User: My target is a Prevotella protein containing a 4'-phosphopantetheinyl transferase domain: MRSSINYPAKDVVLGVLEIAIGREAEKQGEIELLRQMLGYDVVLIHNKDGKPFIKGYNISISHTKGFVAILLSRHLQVGIDIEYHSDRIQKIAQRFLRSDEKYTLTSDLLTVWCAKEAVYKLFSEQHLTYQEMKVDVMNRQLLNLKTNVIIDFVLSVYSKYIMVTCWRNNKKRV

My starting design is a 74-residue minibinder: MDDSADYRSYQGQAVRKFFIDLDELEEFLEDNGWREADEAEIYELVEKFMKKNYSGFSEKDVDNLFRFVIRKFR

Here is the predicted structure of the unmutated complex.
Amino acid sequence: MRSSINYPAKDVVLGVLEIAIGREAEKQGEIELLRQMLGYDVVLIHNKDGKPFIKGYNISISHTKGFVAILLSRHLQVGIDIEYHSDRIQKIAQRFLRSDEKYTLTSDLLTVWCAKEAVYKLFSEQHLTYQEMKVDVMNRQLLNLKTNVIIDFVLSVYSKYIMVTCWRNNKKRV
Amino acid sequence: MDDSADYRSYQGQAVRKFFIDLDELEEFLEDNGWREADEAEIYELVEKFMKKNYSGFSEKDVDNLFRFVIRKFR
């Protein structure tokens, strides 16, 4: 079982764990990865909209084929999304692209999708639509058109998947 | 499947609007291998489900049902 734990910023912890395929493996992998990241077992709960919570931390969780990723912070709001490399993103591009987002390459589309999913989780109470988010792939920025806030995101590209992480001050809810 | 849609939840809006049968939705998703699919693939499946079974839905309805699926069914 392979895992990694990284510290991309002060007060931000990133964990990634290889898992077997399937929902039970995903659930068990979340708990195991959290134990590795924190050094103790925790209770993971979800609210009525499915957002995860643990005591003492802001958390974001994402799965893709064979991997689970978790982003934690004591004080910052966090968002993470991981996506397997696939041309299938082309089939839904027009559903999540804005008319002013002129991206056509699979890698750019996957980045836009991944960033919108990560930022949706970062601002989960805002219920952002895909059209309310404008992504600048070159500069690794997303403009939240609902609030006019710009969010920097980190893009990591691996052989099997890409990952977008983001975090922000100014959230006061857990 | 019992109607377990939380009327107070934001993500439950499309389920309520279209009276979506959650057992039928789950069966469709299972038949299409959604547990091994990425979120983008699940979005495509949710859109197909809506197109197959309903009319008069908007992109916002599809988005809402997608969020319901990945946050509450998973």
């Amino acid at each position: 079982m392979r895992s990694s734990i990284n510290y991309p910023a002060k007060d931000v912890v990133l964990g990634v764990l290889e898992i077997a395929i399937g929902r039970e493996a995903e659930k068990q992998g979340e708990i195991e990865l959290l134990r590795q990241m924190l050094g103790y077992d925790v209770v993971l709960i979800h609210n009525k909209d499915g957002k995860p919570f643990i005591k003492g931390y802001n958390i974001s969780i994402s799965h893709t084929k064979g991997f689970v990723a978790i982003l934690l912070s004591r004080h910052l709001q966090v968002g993470i999304d991981i996506e397997y490399h696939s041309d299938r993103i082309q089939k839904i591009a027009q559903r999540f692209l804005r008319s002013d987002e002129k991206y056509t390459l699979t890698s750019d589309l996957l980045t836009v999708w991944c960033a919108k999913e990560a930022v949706y989780k970062l601002f989960s109470e805002q219920h952002l639509t895909y059209q309310e988010m404008k992504v600048d792939v070159m500069n690794r920025q997303l403009l939240n058109l609902k609030t006019n806030v710009i969010i920097d995101f980190v893009l990591s590209v691996y052989s099997k998947y890409i990952m977008v992480t983001c975090w922000r001050n100014n959230k006061k809810r857990v | 499947m019992d109607d377990s849609a939380d009327y107070r939840s934001y993500q439950g809006q499309a389920v309520r609007k279209f009276f979506i049968d959650l057992d039928e939705l789950e069966e469709f998703l299972e038949d299409n291998g959604w547990r091994e699919a990425d979120e983008a693939e699940i979005y495509e499946l949710v859109e197909k489900f809506m197109k197959k079974n309903y009319s008069g839905f908007s992109e916002k309805d599809v988005d809402n049902l997608f969020r319901f699926v990945i946050r509450k069914f998973r």

Where do they meet?

Reply: The binder's third and fourth helices cover the target's I92, W113, Y120 and Y130. Around these lie the target's basic R88, K91 and R95, acidic E83 and E117, and a loop carrying K48 and D49. All structures and binding effects here are computed and await experimental confirmation. Each candidate is compared with the template, the best design so far, initially your starting sequence.

User: What does Y43->Q + F66->P do to the binder?

Reply: It ranks far lower. In the template, Y43 rests against the target's I92, R95, W113 and Y130, and F66 also meets W113. The candidate has no reliable pose, but losing both rings and putting proline inside a helix probably harms packing and fold.

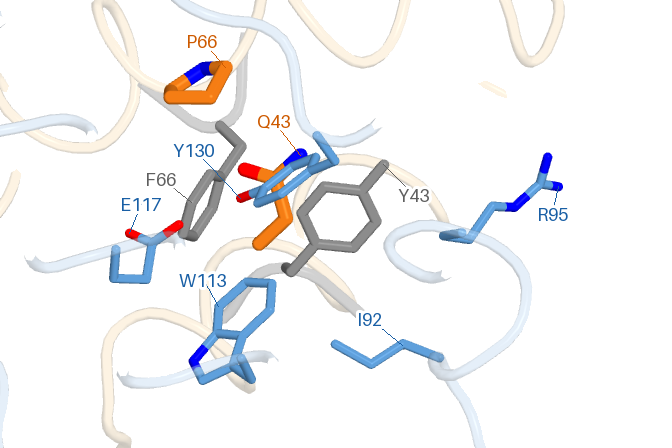
Y43->Q + F66->P overlaid near target I92, R95, W113 and Y130, with old side chains gray, new ones orange and target residues blue. The close-ups each come from a single predicted structure, whose polar contacts are dashed; a bond that most other predictions lack is treated as absent in the text.

User: And Y43->W + E44->W?

Reply: Computed binding goes down sharply. Binder E44 gives up the charge that pairs with target K91. The new contacts are uncertain, though two tryptophans may be too bulky beside target I92.

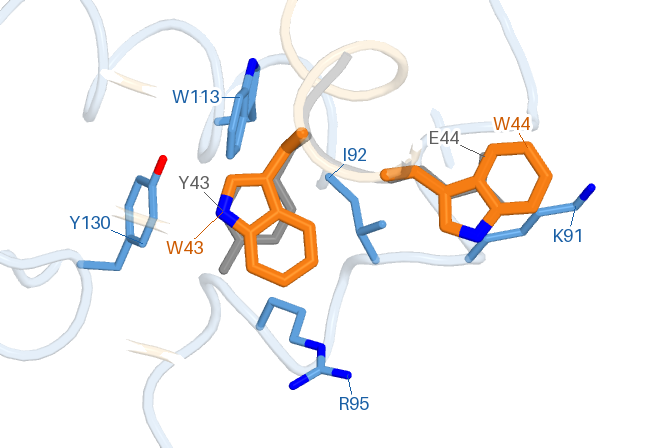
Y43->W + E44->W beside target K91, I92, R95 and W113.

User: How about A40->D + Y43->F?

Reply: This scores far below the template, where both residues touch target W113. No dependable placement emerges. Aspartate may put charge against that ring, while phenylalanine removes a hydroxyl; either could matter.

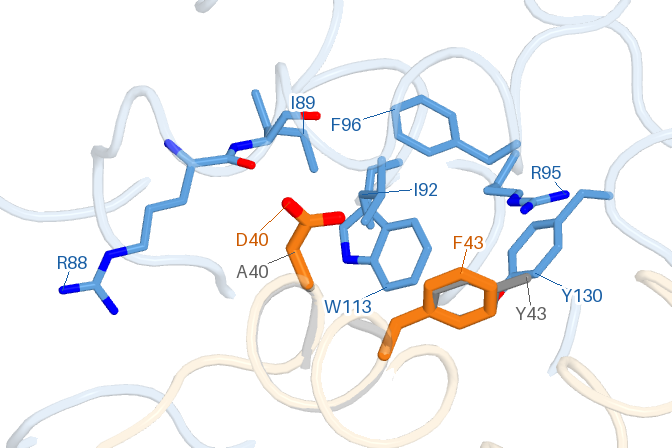
A40->D + Y43->F overlaid near target I92, R95, W113 and Y130.

User: What happens with Q11->R + K72->D?

Reply: The modelled interaction gets much weaker. Binder Q11 originally hydrogen-bonds to target D49 and Y120, and binder K72 to the backbone of target K48. Aspartate cannot donate that last bond and might repel D49, although the new arrangement is unresolved.

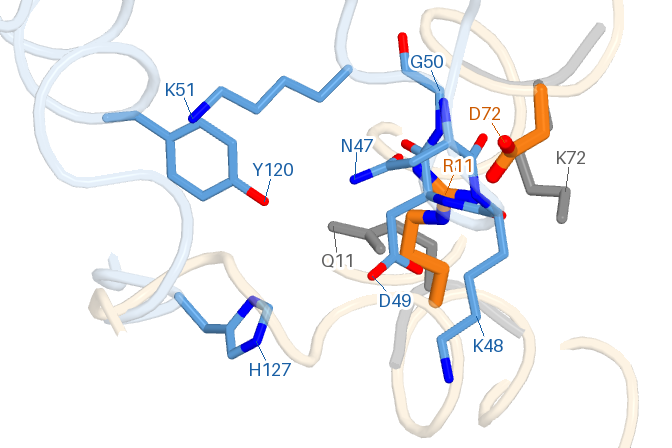
Q11->R + K72->D overlaid near target K48, D49 and Y120.

User: And A40->Y + F73->E?

Reply: It ranks much lower, without a trustworthy pose. Binder F73 bonds to target R23 through its backbone, which glutamate could also do. Crowding is a plausible cause, since tyrosine replaces a tiny alanine against target W113, but neither swap is isolated.

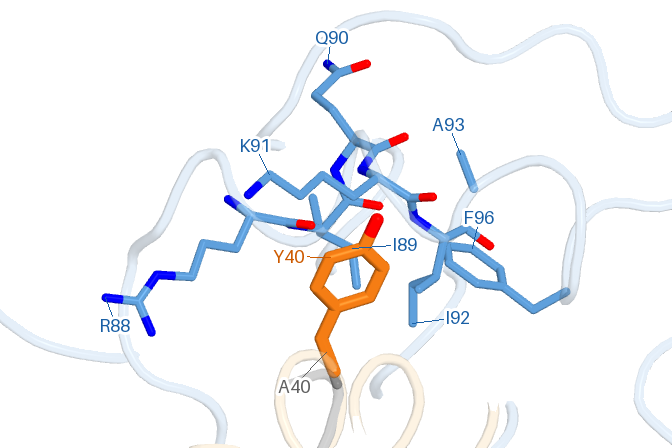
A40->Y overlaid near target R88, I89 and I92.

User: What about E39->D + R74->E?

Reply: Computed binding is essentially unchanged, so the template stays. Binder D39 still touches target W113 and sits near acidic D81 and E83, though it clears E117. Binder position 74 trades its backbone bond to target R23 for one to H46, and touches H63. Elsewhere, binder R67 gains contact with target Y130, while binder E41 loses its salt bridge to target K65. These changes may cancel.

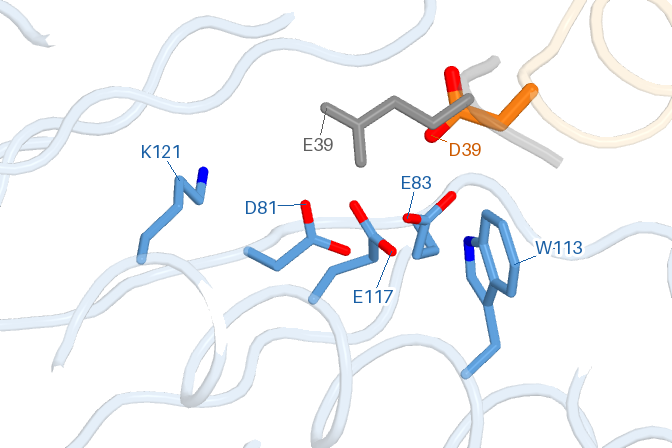
E39->D beside target D81, E83, W113 and E117.

User: How does E44->Y + R67->W fare?

Reply: It scores far below the template. The swaps remove the charges behind salt bridges to target K91 and E117, respectively. Where the rings settle is unclear, but neither can replace that pairing.

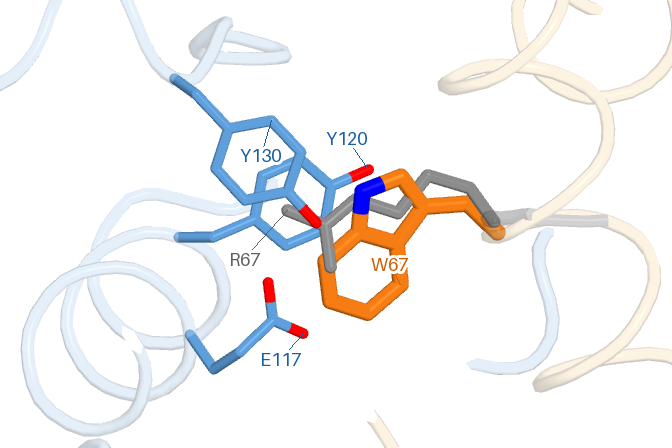
R67->W overlaid near target E117, Y120 and Y130.

User: And Y10->P + R71->H?

Reply: Computed binding goes down steeply, and the pose is uncertain. In the template, Y10 touches target H127 and bonds through its backbone to D49, while binder R71 lies against target G50 and K51. Proline lacks both the ring and a backbone NH and may distort the first helix; histidine's share cannot be separated.

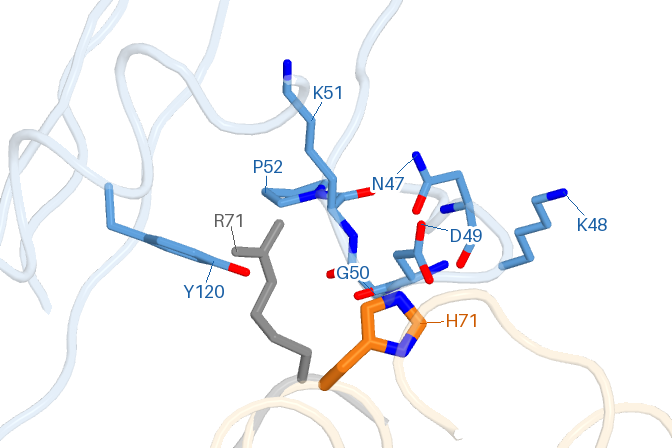
R71->H overlaid near target G50, K51 and Y120.

User: What of E59->S + R74->Q?

Reply: The candidate ranks far lower and cannot be placed reliably. Serine forfeits binder E59's salt bridge to target R95. That seems the likelier cost, since binder R74 holds target R23 through its backbone and is replaced without net loss in an earlier pair.

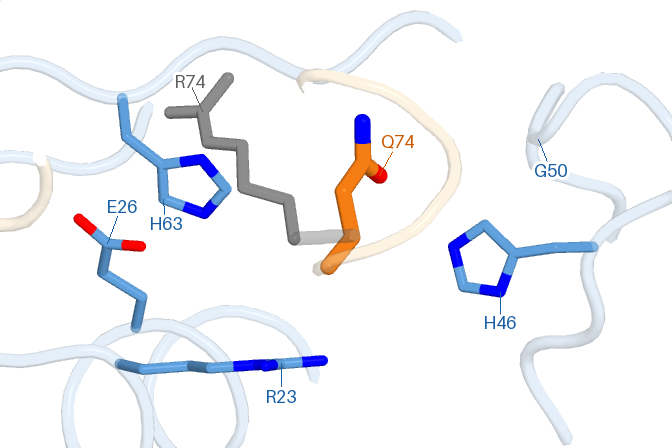
R74->Q overlaid near target R23, E26 and H63.

User: And R71->Q + F73->W?

Reply: It ranks about level, and neither swap is kept. Binder Q71 only grazes target D49, G50 and Y120, suggesting that arginine's packing is dispensable. Binder W73 retains the backbone bond to target R23, which needs no particular side chain.

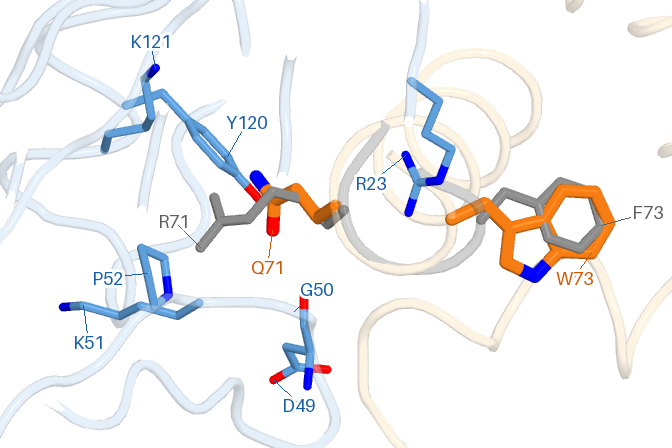
R71->Q + F73->W beside target R23, D49, G50 and Y120.

User: What does Y10->F + F66->V do?

Reply: The modelled interaction becomes far weaker. Phenylalanine keeps the ring that meets target H127, losing only a hydroxyl. Valine is shorter than binder F66 and less suited to helices, so poorer packing against target W113 is plausible, though no firm pose shows it.

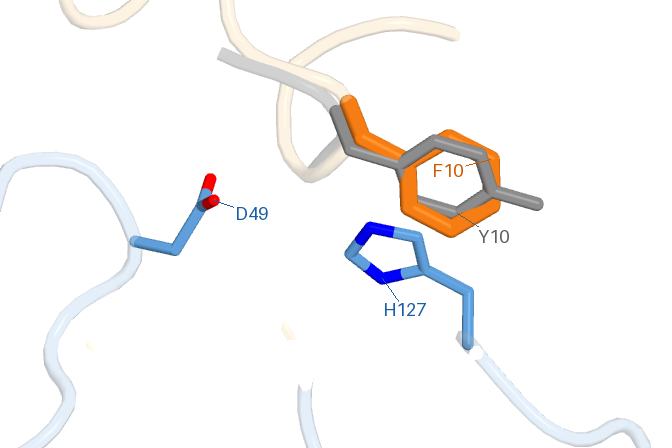
Y10->F overlaid near target D49 and H127.

User: How about Y10->L + E39->W?

Reply: This ranks far below the template. Leucine removes the ring beside target H127. Tryptophan takes away a negative charge near target D81, E83 and E117, but may be too large for that space. The resulting contacts are unknown.

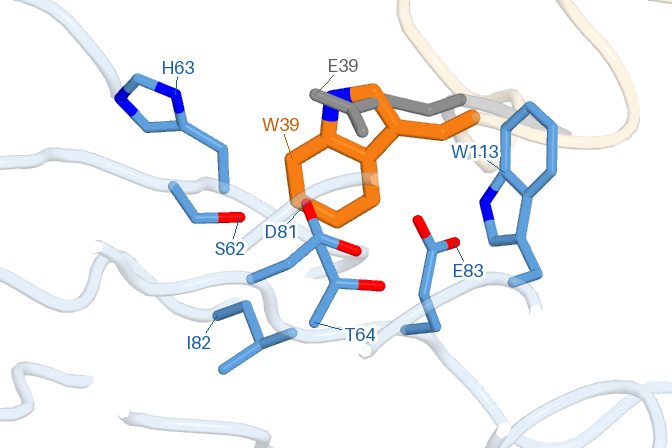
E39->W overlaid near target D81, E83 and W113.

User: And R35->A + K72->G?

Reply: Computed binding goes down, with no settled pose. Alanine removes a positive charge near target R23, which could ease repulsion. Glycine, however, loses the side chain that bonds to target K48's backbone and may loosen the binder's fourth helix.

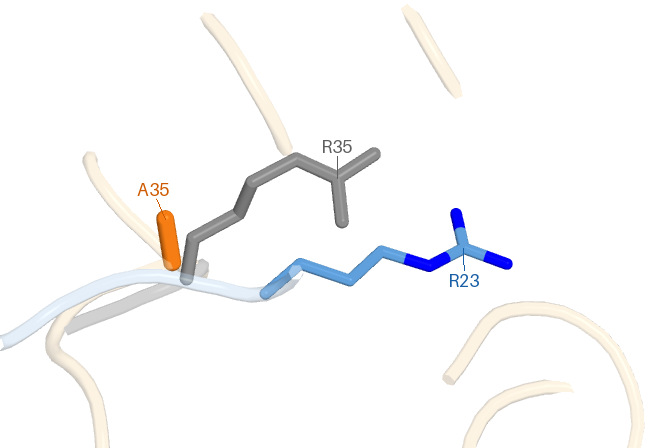
R35->A overlaid near target R23.

User: What about F66->N + R74->E?

Reply: It scores far below the template, and its geometry is uncertain. R74->E, at the backbone contact with target R23, also appears in a neutral pair. Suspicion therefore falls on polar asparagine replacing the ring against target W113.

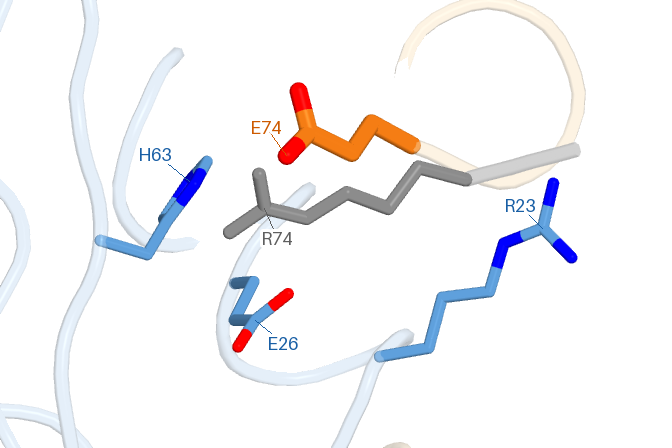
R74->E overlaid near target R23, E26 and H63.

User: And E59->A + R67->K?

Reply: The modelled interaction gets much weaker. Alanine cannot pair with target R95, and lysine, though positive, may not reproduce arginine's contacts with target E117 and Y120. No clear pose supports either explanation, but both candidates lacking binder E59 fall heavily.

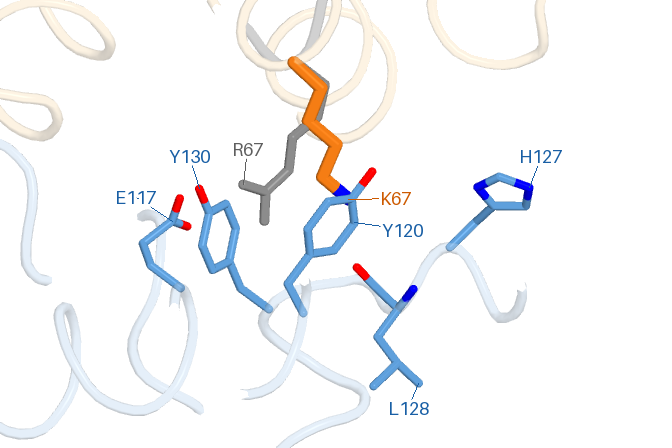
R67->K overlaid near target E117, Y120 and Y130.

User: How does E36->H + E44->D compare?

Reply: It ranks much lower. In the template, E36 touches target I21, and binder E44 lies along target K91 and I92. Aspartate keeps the charge but may fall short of K91. Without a reliable pose, histidine remains a suspect too.

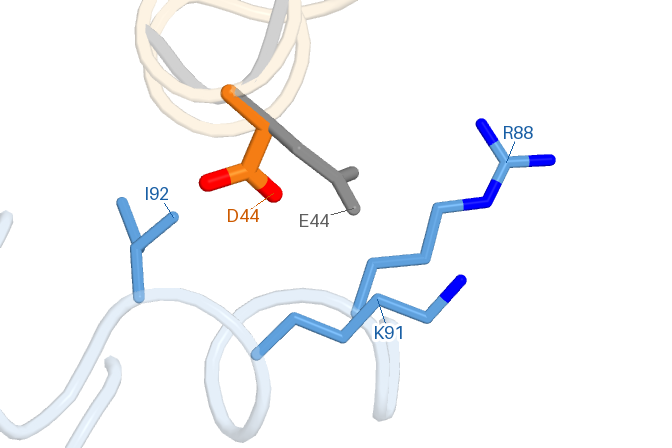
E44->D overlaid near target R88, K91 and I92.

User: And E39->P + R71->H?

Reply: Computed binding goes up greatly, making this the new template. Binder P39 nestles against target E83 and W113 without glutamate's charge, probably relieving repulsion; it sits at the start of a helix, where proline fits well. Binder H71 leaves target G50 and K51 to hydrogen-bond with E117 and touch Y120.

The pose also shifts. Binder R35 gains a salt bridge to target E26, and binder D38 a hydrogen bond to target S86, while binder Y10 and Q11 lose contacts with target H127 and D49, respectively. Neither swap can take sole credit.

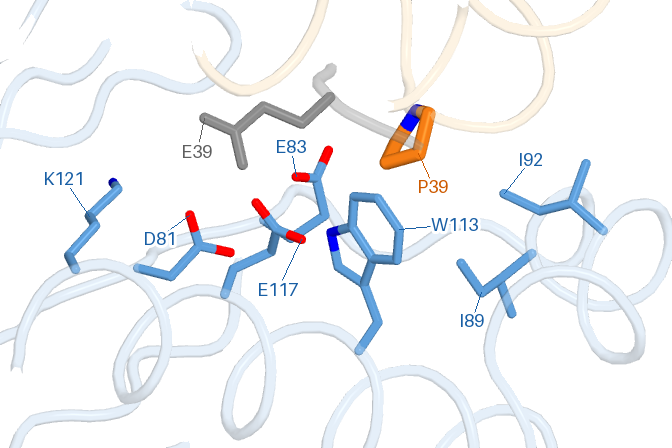
E39->P beside target D81, E83, W113 and E117.

User: What does D6->L + R67->Q do?

Reply: It scores above the template and replaces it, carrying P39 and H71 forward. Binder D6 has no stable target contact, whereas L6 lies against target D49 and H127 and bonds to D49 through its backbone. Removing a negative charge may let this loop approach, as binder S4 and A5 now also bond to target D49.

In the shifted pose, binder R67 already lacks its salt bridge to target E117. Glutamine keeps its packing against target T129 and Y130, and bonds to the backbone of Y130 instead of L128. Hydrogen bonds from binder Q11 to target Y120 and binder Y43 to target R95 disappear. Each swap's share is unknown.

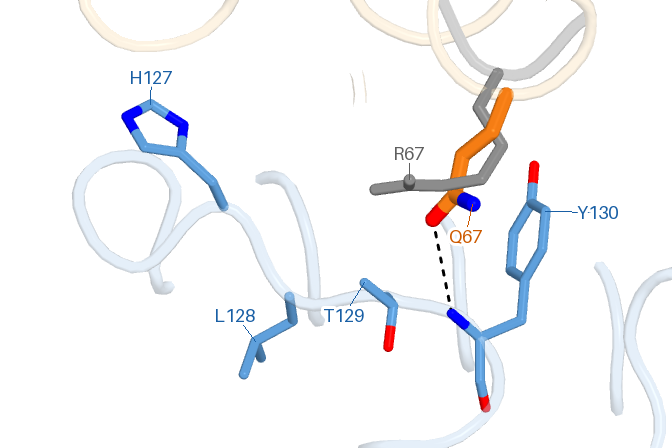
R67->Q beside target H127, L128, T129 and Y130.

User: Which design ranks highest overall?

Reply: The one carrying D6->L + E39->P + R67->Q + R71->H, which ranks far above the start and has a confidently predicted interface: MDDSALYRSYQGQAVRKFFIDLDELEEFLEDNGWREADPAEIYELVEKFMKKNYSGFSEKDVDNLFQFVIHKFR

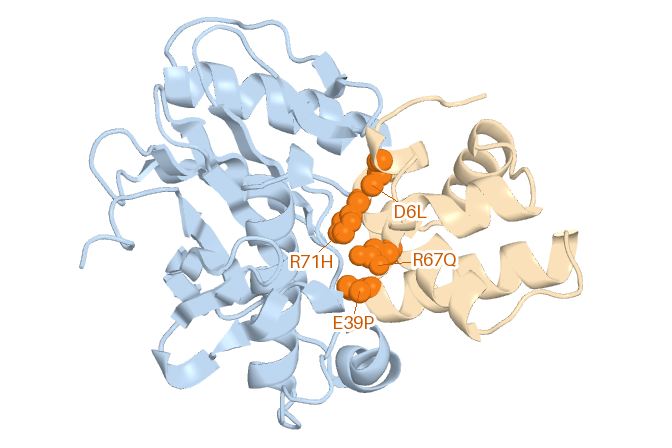
The final complex, with the target pale blue, the binder pale orange and side chains that differ from the start as orange spheres.

User: What does this target want from a binder?

Reply: The predictions favor a hydrophobic centre over target I92 and W113, built from the binder's small A40, aromatic Y43 and F66, and aliphatic I70. Around it, they favor acids facing bases: binder D38 and E41 at target R88, and binder E59 and D63 at target R95.

Near target E83 and E117, they favor compact, uncharged proline at binder position 39 together with hydrogen-bonding histidine at 71. Along the target's loops, they favor leucine at binder position 6 together with glutamine at 67.

Because the swaps come in pairs, single-position lessons are inferences. On the binder, the predictions argue against bulk or charge at 40, replacing Y43 or E44, losing the ring at 66 or the acid at 59, removing K72's hydrogen-bond donor, and placing proline in the middle of a helix.